Side-chain replacements in a nanobody against the bacterial UPF0102 protein JGI23_01712

The target, UPF0102 protein JGI23_01712, has the sequence: MKDKGKIGEEIAVKFLSEKGYKILRRNYRFGHGEIDIIAMDGDILVFVEVKTRFSDKFGLPEDSVTIKKRKQLKKIAGAFLQFNDVKFSECRFDVVSIILQGRNVQINHIENAFQ

The binder, a nanobody (VHH), starts as: QVQLVESGGGLVQAGGSLRLSCAASGRTFSIKAMGWFRQAPGKEREFVAAILRSLGITYYADSVKGRFTISRDNAKNTVYLQMNSLKPEDTAVYYCAARGGAGRYKSAEYVDYWGQGTQVTVSS

Predicted complex (target, then binder):
Amino acid sequence: MKDKGKIGEEIAVKFLSEKGYKILRRNYRFGHGEIDIIAMDGDILVFVEVKTRFSDKFGLPEDSVTIKKRKQLKKIAGAFLQFNDVKFSECRFDVVSIILQGRNVQINHIENAFQ
Amino acid sequence: QVQLVESGGGLVQAGGSLRLSCAASGRTFSIKAMGWFRQAPGKEREFVAAILRSLGITYYADSVKGRFTISRDNAKNTVYLQMNSLKPEDTAVYYCAARGGAGRYKSAEYVDYWGQGTQVTVSS
């Protein structure tokens, strides 16, 4: 049960790496929050929220990010930029939604999930 | 192709506040970030603050975090720097900066457009 997030993050990292993303950081913490994955898609800096759910054969995972969480993630991203010297052309927030269904893995990568 | 015009500088006593403005004109659609650098006499130009166009993410130099706030008005293509709790060491010419291409957020090397600068003087 407590391994669900770790399993999902490992899947997301492998998925993004296979897409050609360069992983810069995992679990970047600032204050009371964190960004799950920070990566480069070419020269675009991508902040990734990973959402993982075990499917009971019903319902879709919630892909949306609350307004409160969006504000928190932007603050953490600002801290990352303050303390890390990364060259990029622009940045975005993505969601990687993962449904674990027995041995099956369903991945939905939502680019520009919020602004 | 892009012109930047600063305003709002002046003389203020330590502990006081100033608000700088920078209006962008020309081909502003190409701008991906705007911000501020400053240069004190005898020193190199240093990063102060920036704001990203697409997400509004802000970032600051350590020396000003908590005292300075950068914001923007997209309708006016204008960025602001609210400077509170000013110190004599904040005395400098403040330059508006804009970046259209890839770059490092603290590096003047990657700034594509500069304003002419506005003097800020903080007396003790």
């Amino acid at each position: 049960m407590k391994d669900k997030g770790k399993i999902g993050e490992e899947i997301a990292v492998k998925f993004l790496s296979e897409k050609g993303y360069k992983i810069l950081r995992r679990n970047y913490r600032f204050g009371h929050g964190e960004i799950d994955i920070i990566a480069m898609d070419g020269d675009i800096l991508v902040f990734v929220e990973v959402k993982t759910r075990f499917s009971d054969k019903f319902g879709l995972p919630e892909d949306s990010v609350t307004i409160k969480k969006r504000k928190q993630l932007k603050k953490i991203a600002g801290a990352f930029l303050q303390f890390n010297d990364v060259k990029f052309s622009e940045c975005r927030f993505d969601v990687v939604s993962i449904i674990l269904q027995g041995r099956n893995v369903q991945i939905n990568h939502i680019e520009n999930a919020f602004q | 192709q892009v012109q930047l015009v600063e305003s709002g500088g002046g003389l203020v006593q330590a502990g006081g506040s100033l608000r700088l403005s920078c209006a962008a004109s020309g081909r502003t659609f190409s701008i991906k970030a705007m911000g501020w650098f400053r240069q004190a006499p005898g020193k190199e130009r240093e990063f102060v603050a920036a704001i990203l166009r697409s997400l509004g993410i802000t970032y600051y130099a350590d020396s000003v975090k908590g005292r300075f706030t950068i914001s923007r008005d997209n309708a006016k293509n204008t960025v602001y720097l609210q400077m509170n709790s000013l110190k004599p060491e904040d005395t400098a010419v403040y330059y508006c900066a804009a970046r259209g291409g890839a770059g490092r957020y603290k590096s003047a090397e990657y700034v594509d457009y500069w304003g002419q600068g506005t003097q800020v003087t903080v007396s003790s």

The site on the target includes a helix carrying Lys74, Ala77, Gly78, Leu81 and Gln82, a loop running from Asn84 to Glu90, and a strand containing Cys91, Arg92 and Phe93. The nanobody meets the helix and strand mainly with its second binding loop, CDR2, and the target loop mainly with CDR3. Residues are numbered sequentially along each chain, not by an antibody scheme.

All structures here, and all judgments of whether binding rises, falls or holds steady, come from computation rather than measurement. Each candidate is made from the best design so far, called the parent, and compared with it.

1. After Ile57Thr, the binder is predicted to hold the target far more loosely than the parent does. In the parent, this CDR2 isoleucine lightly touches a largely nonpolar patch that includes target Phe47, Ala77, Leu81 and Phe93. With threonine, no reliable complex can be modelled. A shorter side chain bearing a hydroxyl probably suits this oily surface poorly, and Ile57 stays.

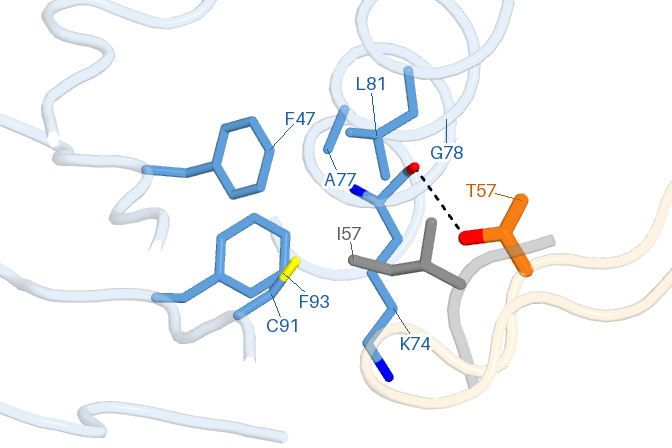
Ile57Thr near target Phe47, Ala77, Leu81 and Phe93, with the old side chain in gray, the new one in orange and target residues in blue. Throughout, dashed lines are the polar contacts of just the one model drawn; only those that persist from model to model count as bonds in the text.

2. The short version for Leu55Phe, Ala102Phe and Tyr105Ile: binding is expected to be much worse. In the parent, Leu55 of CDR2 rests on target Cys91, Arg92, Phe93 and Gln115. In CDR3, Ala102 lies against target Lys87, Phe88 and Ser89, while Tyr105 has no steady partner. The candidate finds no dependable placement and is dropped. The added rings may crowd the interface, but no single replacement can be blamed.

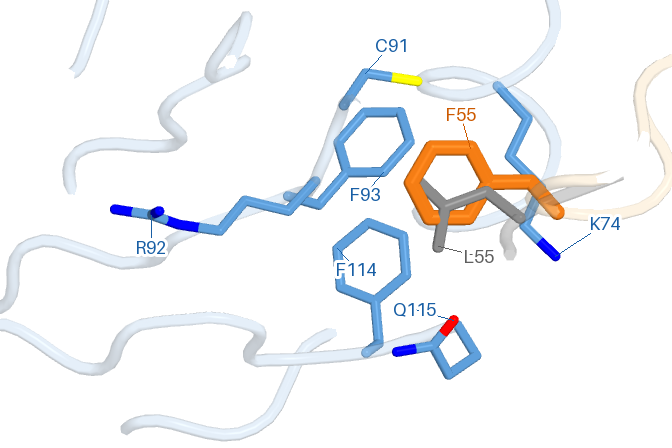
Leu55Phe beside target Cys91, Arg92, Phe93 and Gln115.

3. Against the target, Arg104His makes for a better predicted binder. The CDR3 arginine forms a salt bridge with target Asp85 and a hydrogen bond to its backbone. Histidine gives up the salt bridge but still hydrogen-bonds to Asp85 and lies against Asp85 and Lys87. Elsewhere, binder Tyr59 gains contact with target Gln82, and binder Lys106 bonds to the backbone of target Leu81. The compact ring may let the surfaces settle together more closely. This candidate becomes the parent.

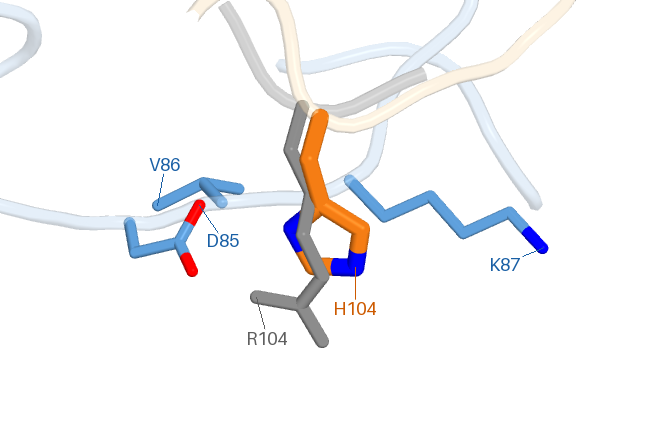
Arg104His with target Asp85, Val86 and Lys87.

4. With Tyr105Gly, the modelled binder grips the target more tightly than the parent does. In the current parent, Tyr105 leans on target Phe88 and hydrogen-bonds to the backbone of Ser89, whereas glycine only brushes Val86. Binder His104 gains contact with target Val86, and Lys106 loses its bond to target Leu81. Since direct contacts are given up, the benefit plausibly comes from extra room or backbone freedom in CDR3. Gly105 is carried forward.

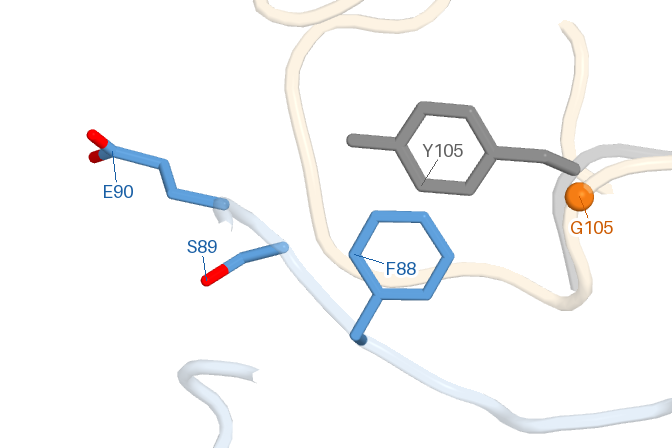
Tyr105Gly near target Phe88, Ser89 and Glu90.

5. For Ser54Thr, Leu55Pro and Arg99Val, the forecast is worse binding. In CDR2, Ser54 hydrogen-bonds to the backbone of target Cys91, which threonine merely grazes. Proline, which has no backbone NH, loses the main-chain bond from position 55 to target Lys74, along with the contact with Arg92. In CDR3, valine cannot reproduce the bonds from Arg99 to the backbone of target Phe88 and Ser89. Any of these losses could contribute, and the parent stands.

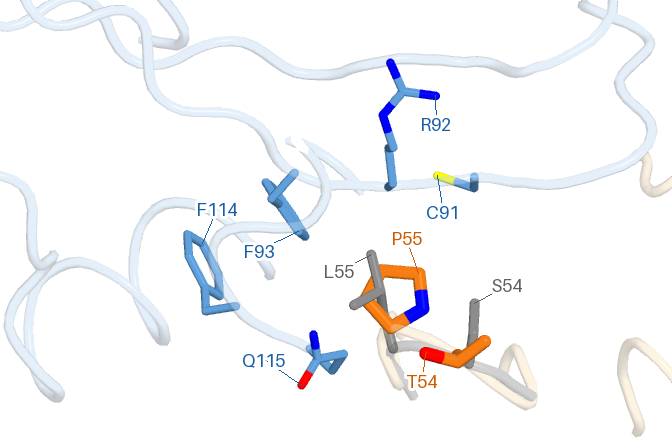
Leu55Pro and Ser54Thr beside target Cys91, Arg92, Phe93 and Gln115.

6. Gly101Ser makes for a far worse binder in the prediction. Both residues only skim target Phe88 and Ser89, yet binder Arg99 loses its bonds to their backbone, and binder Leu52 leaves target Cys91. CDR3 may need a shape here that only glycine adopts easily. Gly101 is retained.

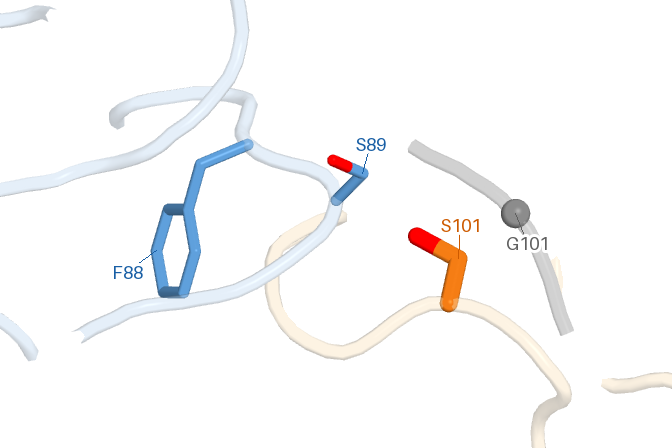
Gly101Ser next to target Phe88 and Ser89.

7. After Lys106Thr, the binder is expected to hold on about as tightly as the parent does. The CDR3 lysine hydrogen-bonds to the backbone of target Gln82, while threonine makes only glancing contact with Leu81 and Gln82. The backbone of framework Tyr60 picks up a bond to target Gln82, and binder Leu52 loses contact with target Cys91. Gains and losses appear to cancel, and the parent is kept.

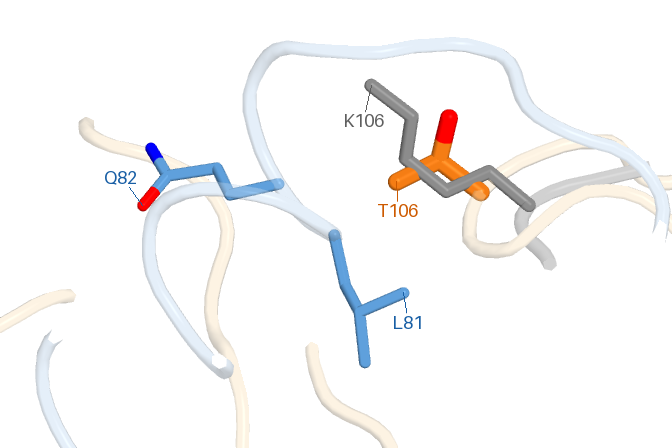
Lys106Thr near target Leu81 and Gln82.

8. In short, Phe29Ser brings likely no change in computed binding. Neither side chain at this CDR1 position touches the target steadily, which probably explains the indifference. Phe29 remains.

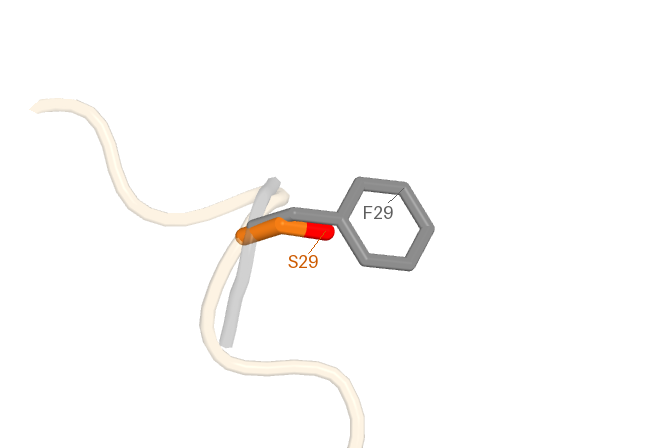
Phe29Ser, with no target residue near enough to be drawn.

9. Against this target, Lys32Asn, Ala102Lys and Lys106Thr together make for a better modelled binder. Asn32 in CDR1 abandons the salt bridge to target Glu90. Lys102 forms a new one with target Asp43, lies against Phe88 and Ser89, and pairs backbone to backbone with Phe88. Thr106 rests on target Gln82 instead of hydrogen-bonding to it. Binder His104 gains a main-chain bond with target Val86, Tyr60 bonds to target Gln82, and Leu52 shifts from target Cys91 to Leu81, while Arg99 releases the target loop. Lys102 is a plausible source of the gain, though this candidate does not isolate it. All three replacements enter the new parent.

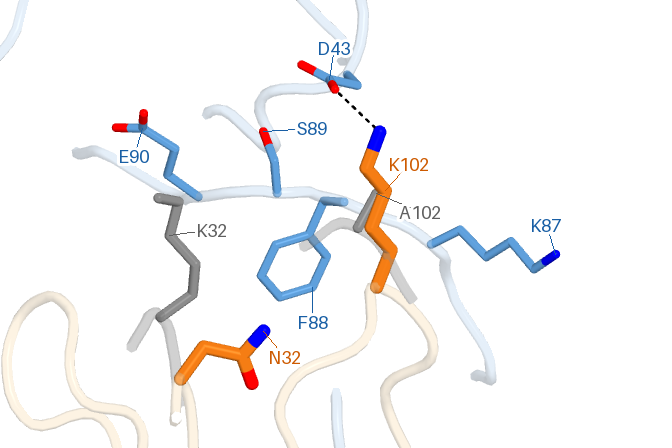
Ala102Lys and Lys32Asn with target Asp43, Phe88, Ser89 and Glu90.

10. After His104Arg, the predicted hold on the target is much looser than the parent's. Histidine now pairs backbone to backbone with target Val86, hydrogen-bonds to the backbone of Phe88 and rests on that residue. Arginine trades these contacts for its earlier ones with Asp85 and Lys87, including the salt bridge. Binder Tyr110 loses target Asp85, and the main-chain bond to target Phe88 passes from binder Lys102 to Gly103. The salt bridge apparently fails to repay this rearrangement, so His104 stays.

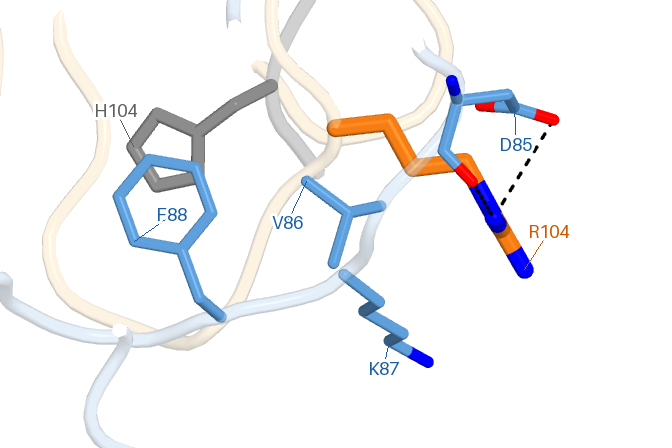
His104Arg with target Asp85, Val86, Lys87 and Phe88.

11. The outlook for Leu52Trp, Leu55Tyr and Ile57Glu: much worse predicted binding. In the parent, Leu52 rests on target Leu81, Leu55 on the target strand, and Ile57 on target Lys74, Ala77 and Phe93. No trustworthy complex emerges for the candidate. Bulky rings and a charge may all be awkward on this largely nonpolar surface, but their effects cannot be separated. None is kept.

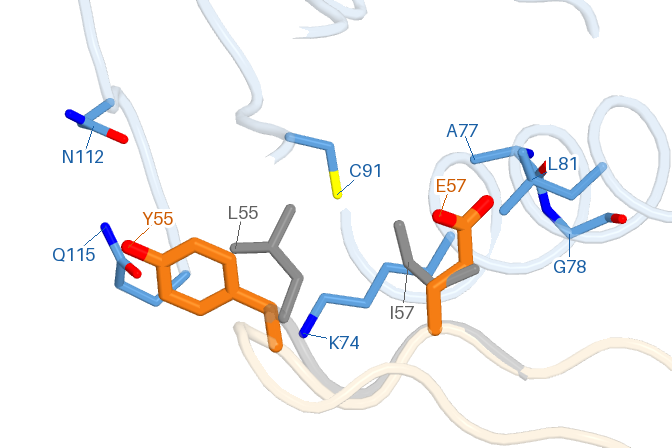
Leu55Tyr and Ile57Glu, laid onto the earlier design's pose, near target Lys74, Ala77, Leu81 and Cys91.

12. Leu52Thr, Leu55Ile and Ile57Thr make for a far poorer binder by computation. The same CDR2 positions now carry side chains that branch next to the backbone, and the candidate has no convincing placement. The threonines offer less nonpolar surface to target Leu81, Ala77 and Phe93. Ile57Thr was already damaging alone, so little can be concluded about the other two. The parent is unchanged.

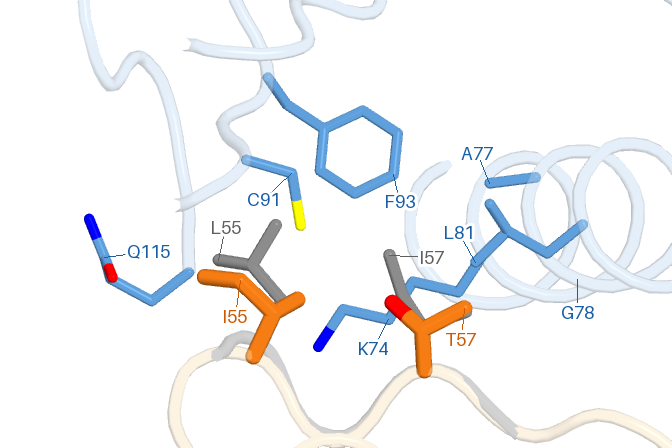
Leu55Ile and Ile57Thr, laid onto the earlier design's pose, near target Ala77, Leu81, Cys91 and Phe93.

13. With Gly105Asp, the binder is predicted to cling far less tightly than the parent does. Glycine sits lightly against target Leu81, Asn84 and Asp85, while aspartate finds no steady partner. Binder Leu52 loses target Leu81, Ile57 loses target Phe93, and Lys102 loses its main-chain bond to target Phe88. As with tyrosine, a side chain here seems to hinder the fit, and repulsion from target Asp85 may add to the cost. Gly105 stays.

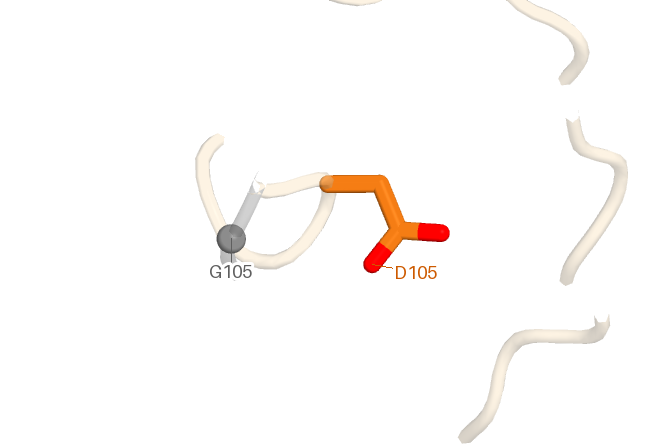
Gly105Asp, with the old binder laid onto the new pose and no target residue near enough to be drawn.

14. The short version for His104Asp: binding is expected to fall sharply. The parent's histidine engages target Val86 and Phe88, but no reliable complex is obtained with aspartate. It lacks a ring to lay against Phe88 and would bring negative charge near target Asp85, either of which could explain the result. His104 is retained.

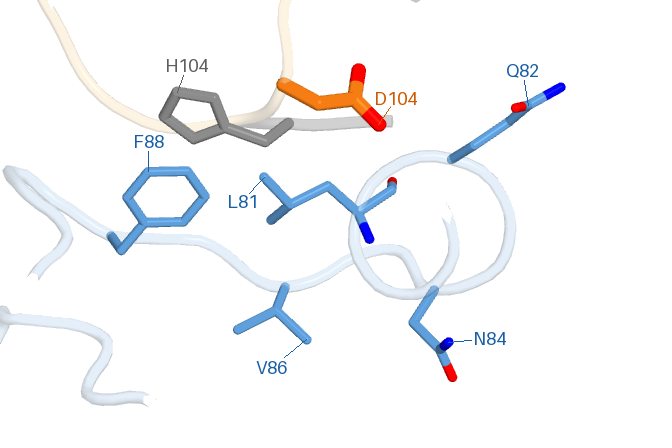
His104Asp near target Leu81, Asn84, Val86 and Phe88.

15. Against the target, Leu55Phe, Tyr59Trp and Lys102Leu yield a much worse predicted binder. Phe55 keeps the strand contacts but loses the main-chain bond to target Lys74. Trp59 covers target Gly78, Leu81 and Gln82, as tyrosine does. Leu102 touches target Asp43 without a salt bridge and no longer pairs with the backbone of Phe88. Binder His104 also loses its main-chain bond to target Val86 and its packing against Phe88. New bonds from binder Asn32 and Arg99 to the target loop apparently do not compensate. The blame cannot be apportioned, and the parent stands.

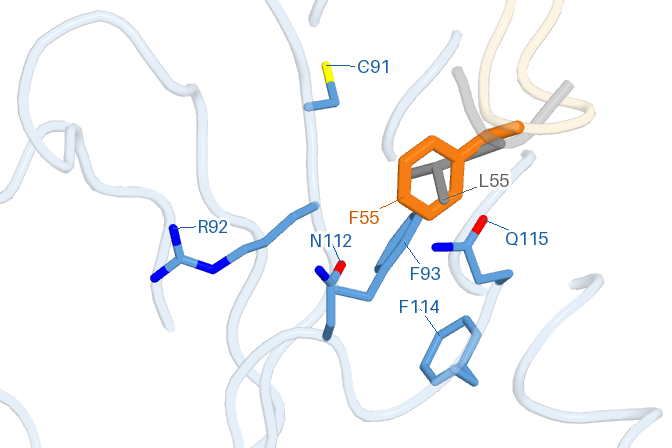
Leu55Phe against target Cys91, Arg92, Phe93 and Gln115.

16. After Ser54Val, the computed grip on the target is far weaker than the parent's. Serine only grazes target Glu90 and Cys91, yet the valine candidate has no dependable placement. Such light contacts do not explain so large an effect, although a branched side chain might crowd the CDR2 turn. Ser54 remains.

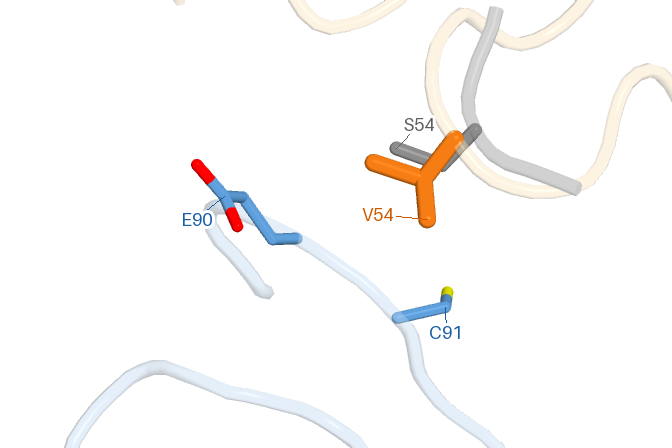
Ser54Val beside target Glu90 and Cys91.

17. For Lys102Trp, the prediction is much worse binding. Tryptophan lies against target Asp43, Lys87 and Phe88, but forfeits the salt bridge to Asp43 and the main-chain bond to Phe88. Binder Tyr110 loses its hydrogen bond to target Asp85, while Asn32 gains one to the backbone of target Ser89. This single replacement suggests that bulk is no substitute for the slender, charged lysine, which stays.

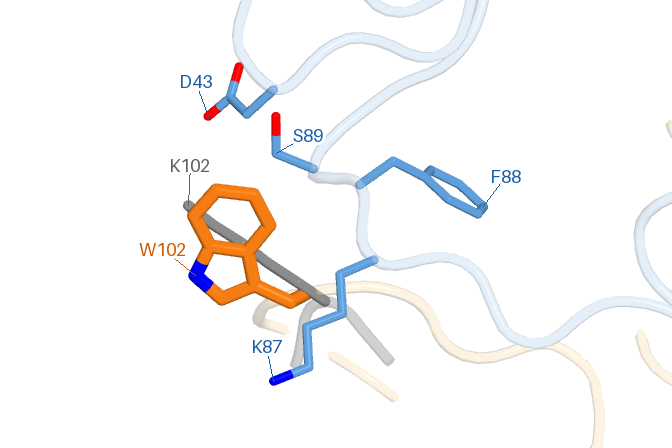
Lys102Trp with target Asp43, Lys87, Phe88 and Ser89.

18. Arg99Leu, Lys102Glu and His104Arg make for a far worse binder in the model. Position 99 has no steady target contact before or after. Glu102 preserves the main-chain bond to target Phe88 but places a negative charge close to Asp43. Arg104 keeps the pairing with target Val86 but loses the hydrogen bond to Phe88, and binder Tyr110 loses its bond to target Asp85. Charge repulsion is a reasonable suspect, though His104Arg was costly by itself. The candidate is set aside.

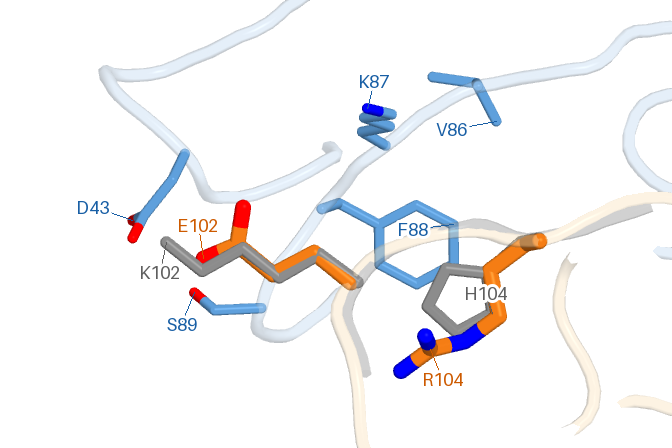
Lys102Glu and His104Arg near target Asp43, Val86, Lys87 and Phe88.

The best design overall is candidate 9, carrying Lys32Asn, Ala102Lys, Arg104His, Tyr105Gly and Lys106Thr. It is predicted to bind far better than the starting nanobody, and its interface is modelled with confidence.

Its sequence is: QVQLVESGGGLVQAGGSLRLSCAASGRTFSINAMGWFRQAPGKEREFVAAILRSLGITYYADSVKGRFTISRDNAKNTVYLQMNSLKPEDTAVYYCAARGGKGHGTSAEYVDYWGQGTQVTVSS

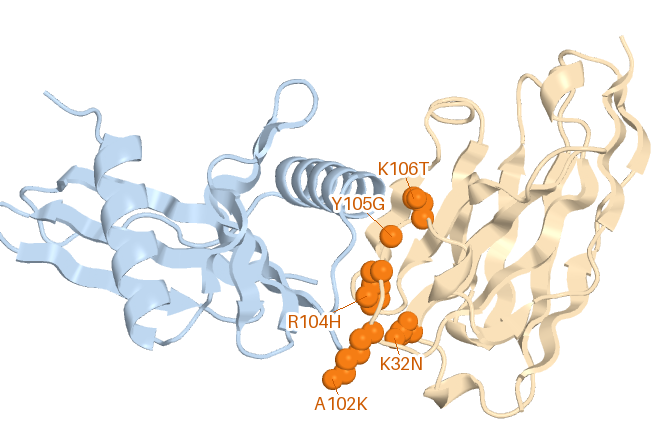
The whole final complex, with the target in pale blue, the binder in pale orange and the side chains that differ from the start as orange spheres.

Against the target's helix and strand, the predictions favor medium-sized nonpolar side chains in CDR2: Leu52 on Leu81, Leu55 on Cys91 through Phe93, and Ile57 on Ala77 and Phe93. Only position 57 was tested alone, so the evidence for the two leucines is weaker. Binder Tyr59 covers the helix, and target Gln82 receives hydrogen bonds from framework Tyr60, Asp62 and Lys65.

Along the target's loop, the predictions favor a CDR3 that pairs backbone to backbone with Val86 and Phe88. It carries a positive lysine at 102 facing target Asp43, a compact histidine at 104 against target Phe88, Tyr110 against target Asp85, and glycines at 101 and 105. Position 106 accepts lysine or threonine, and position 29 tolerates serine.

The predictions disfavor polar replacements at binder position 57, valine at 54, tryptophan at 102, arginine at 104, and side chains in place of either glycine. They also argue against acidic residues at 104 and 105, and probably at 102, where the target presents aspartates of its own.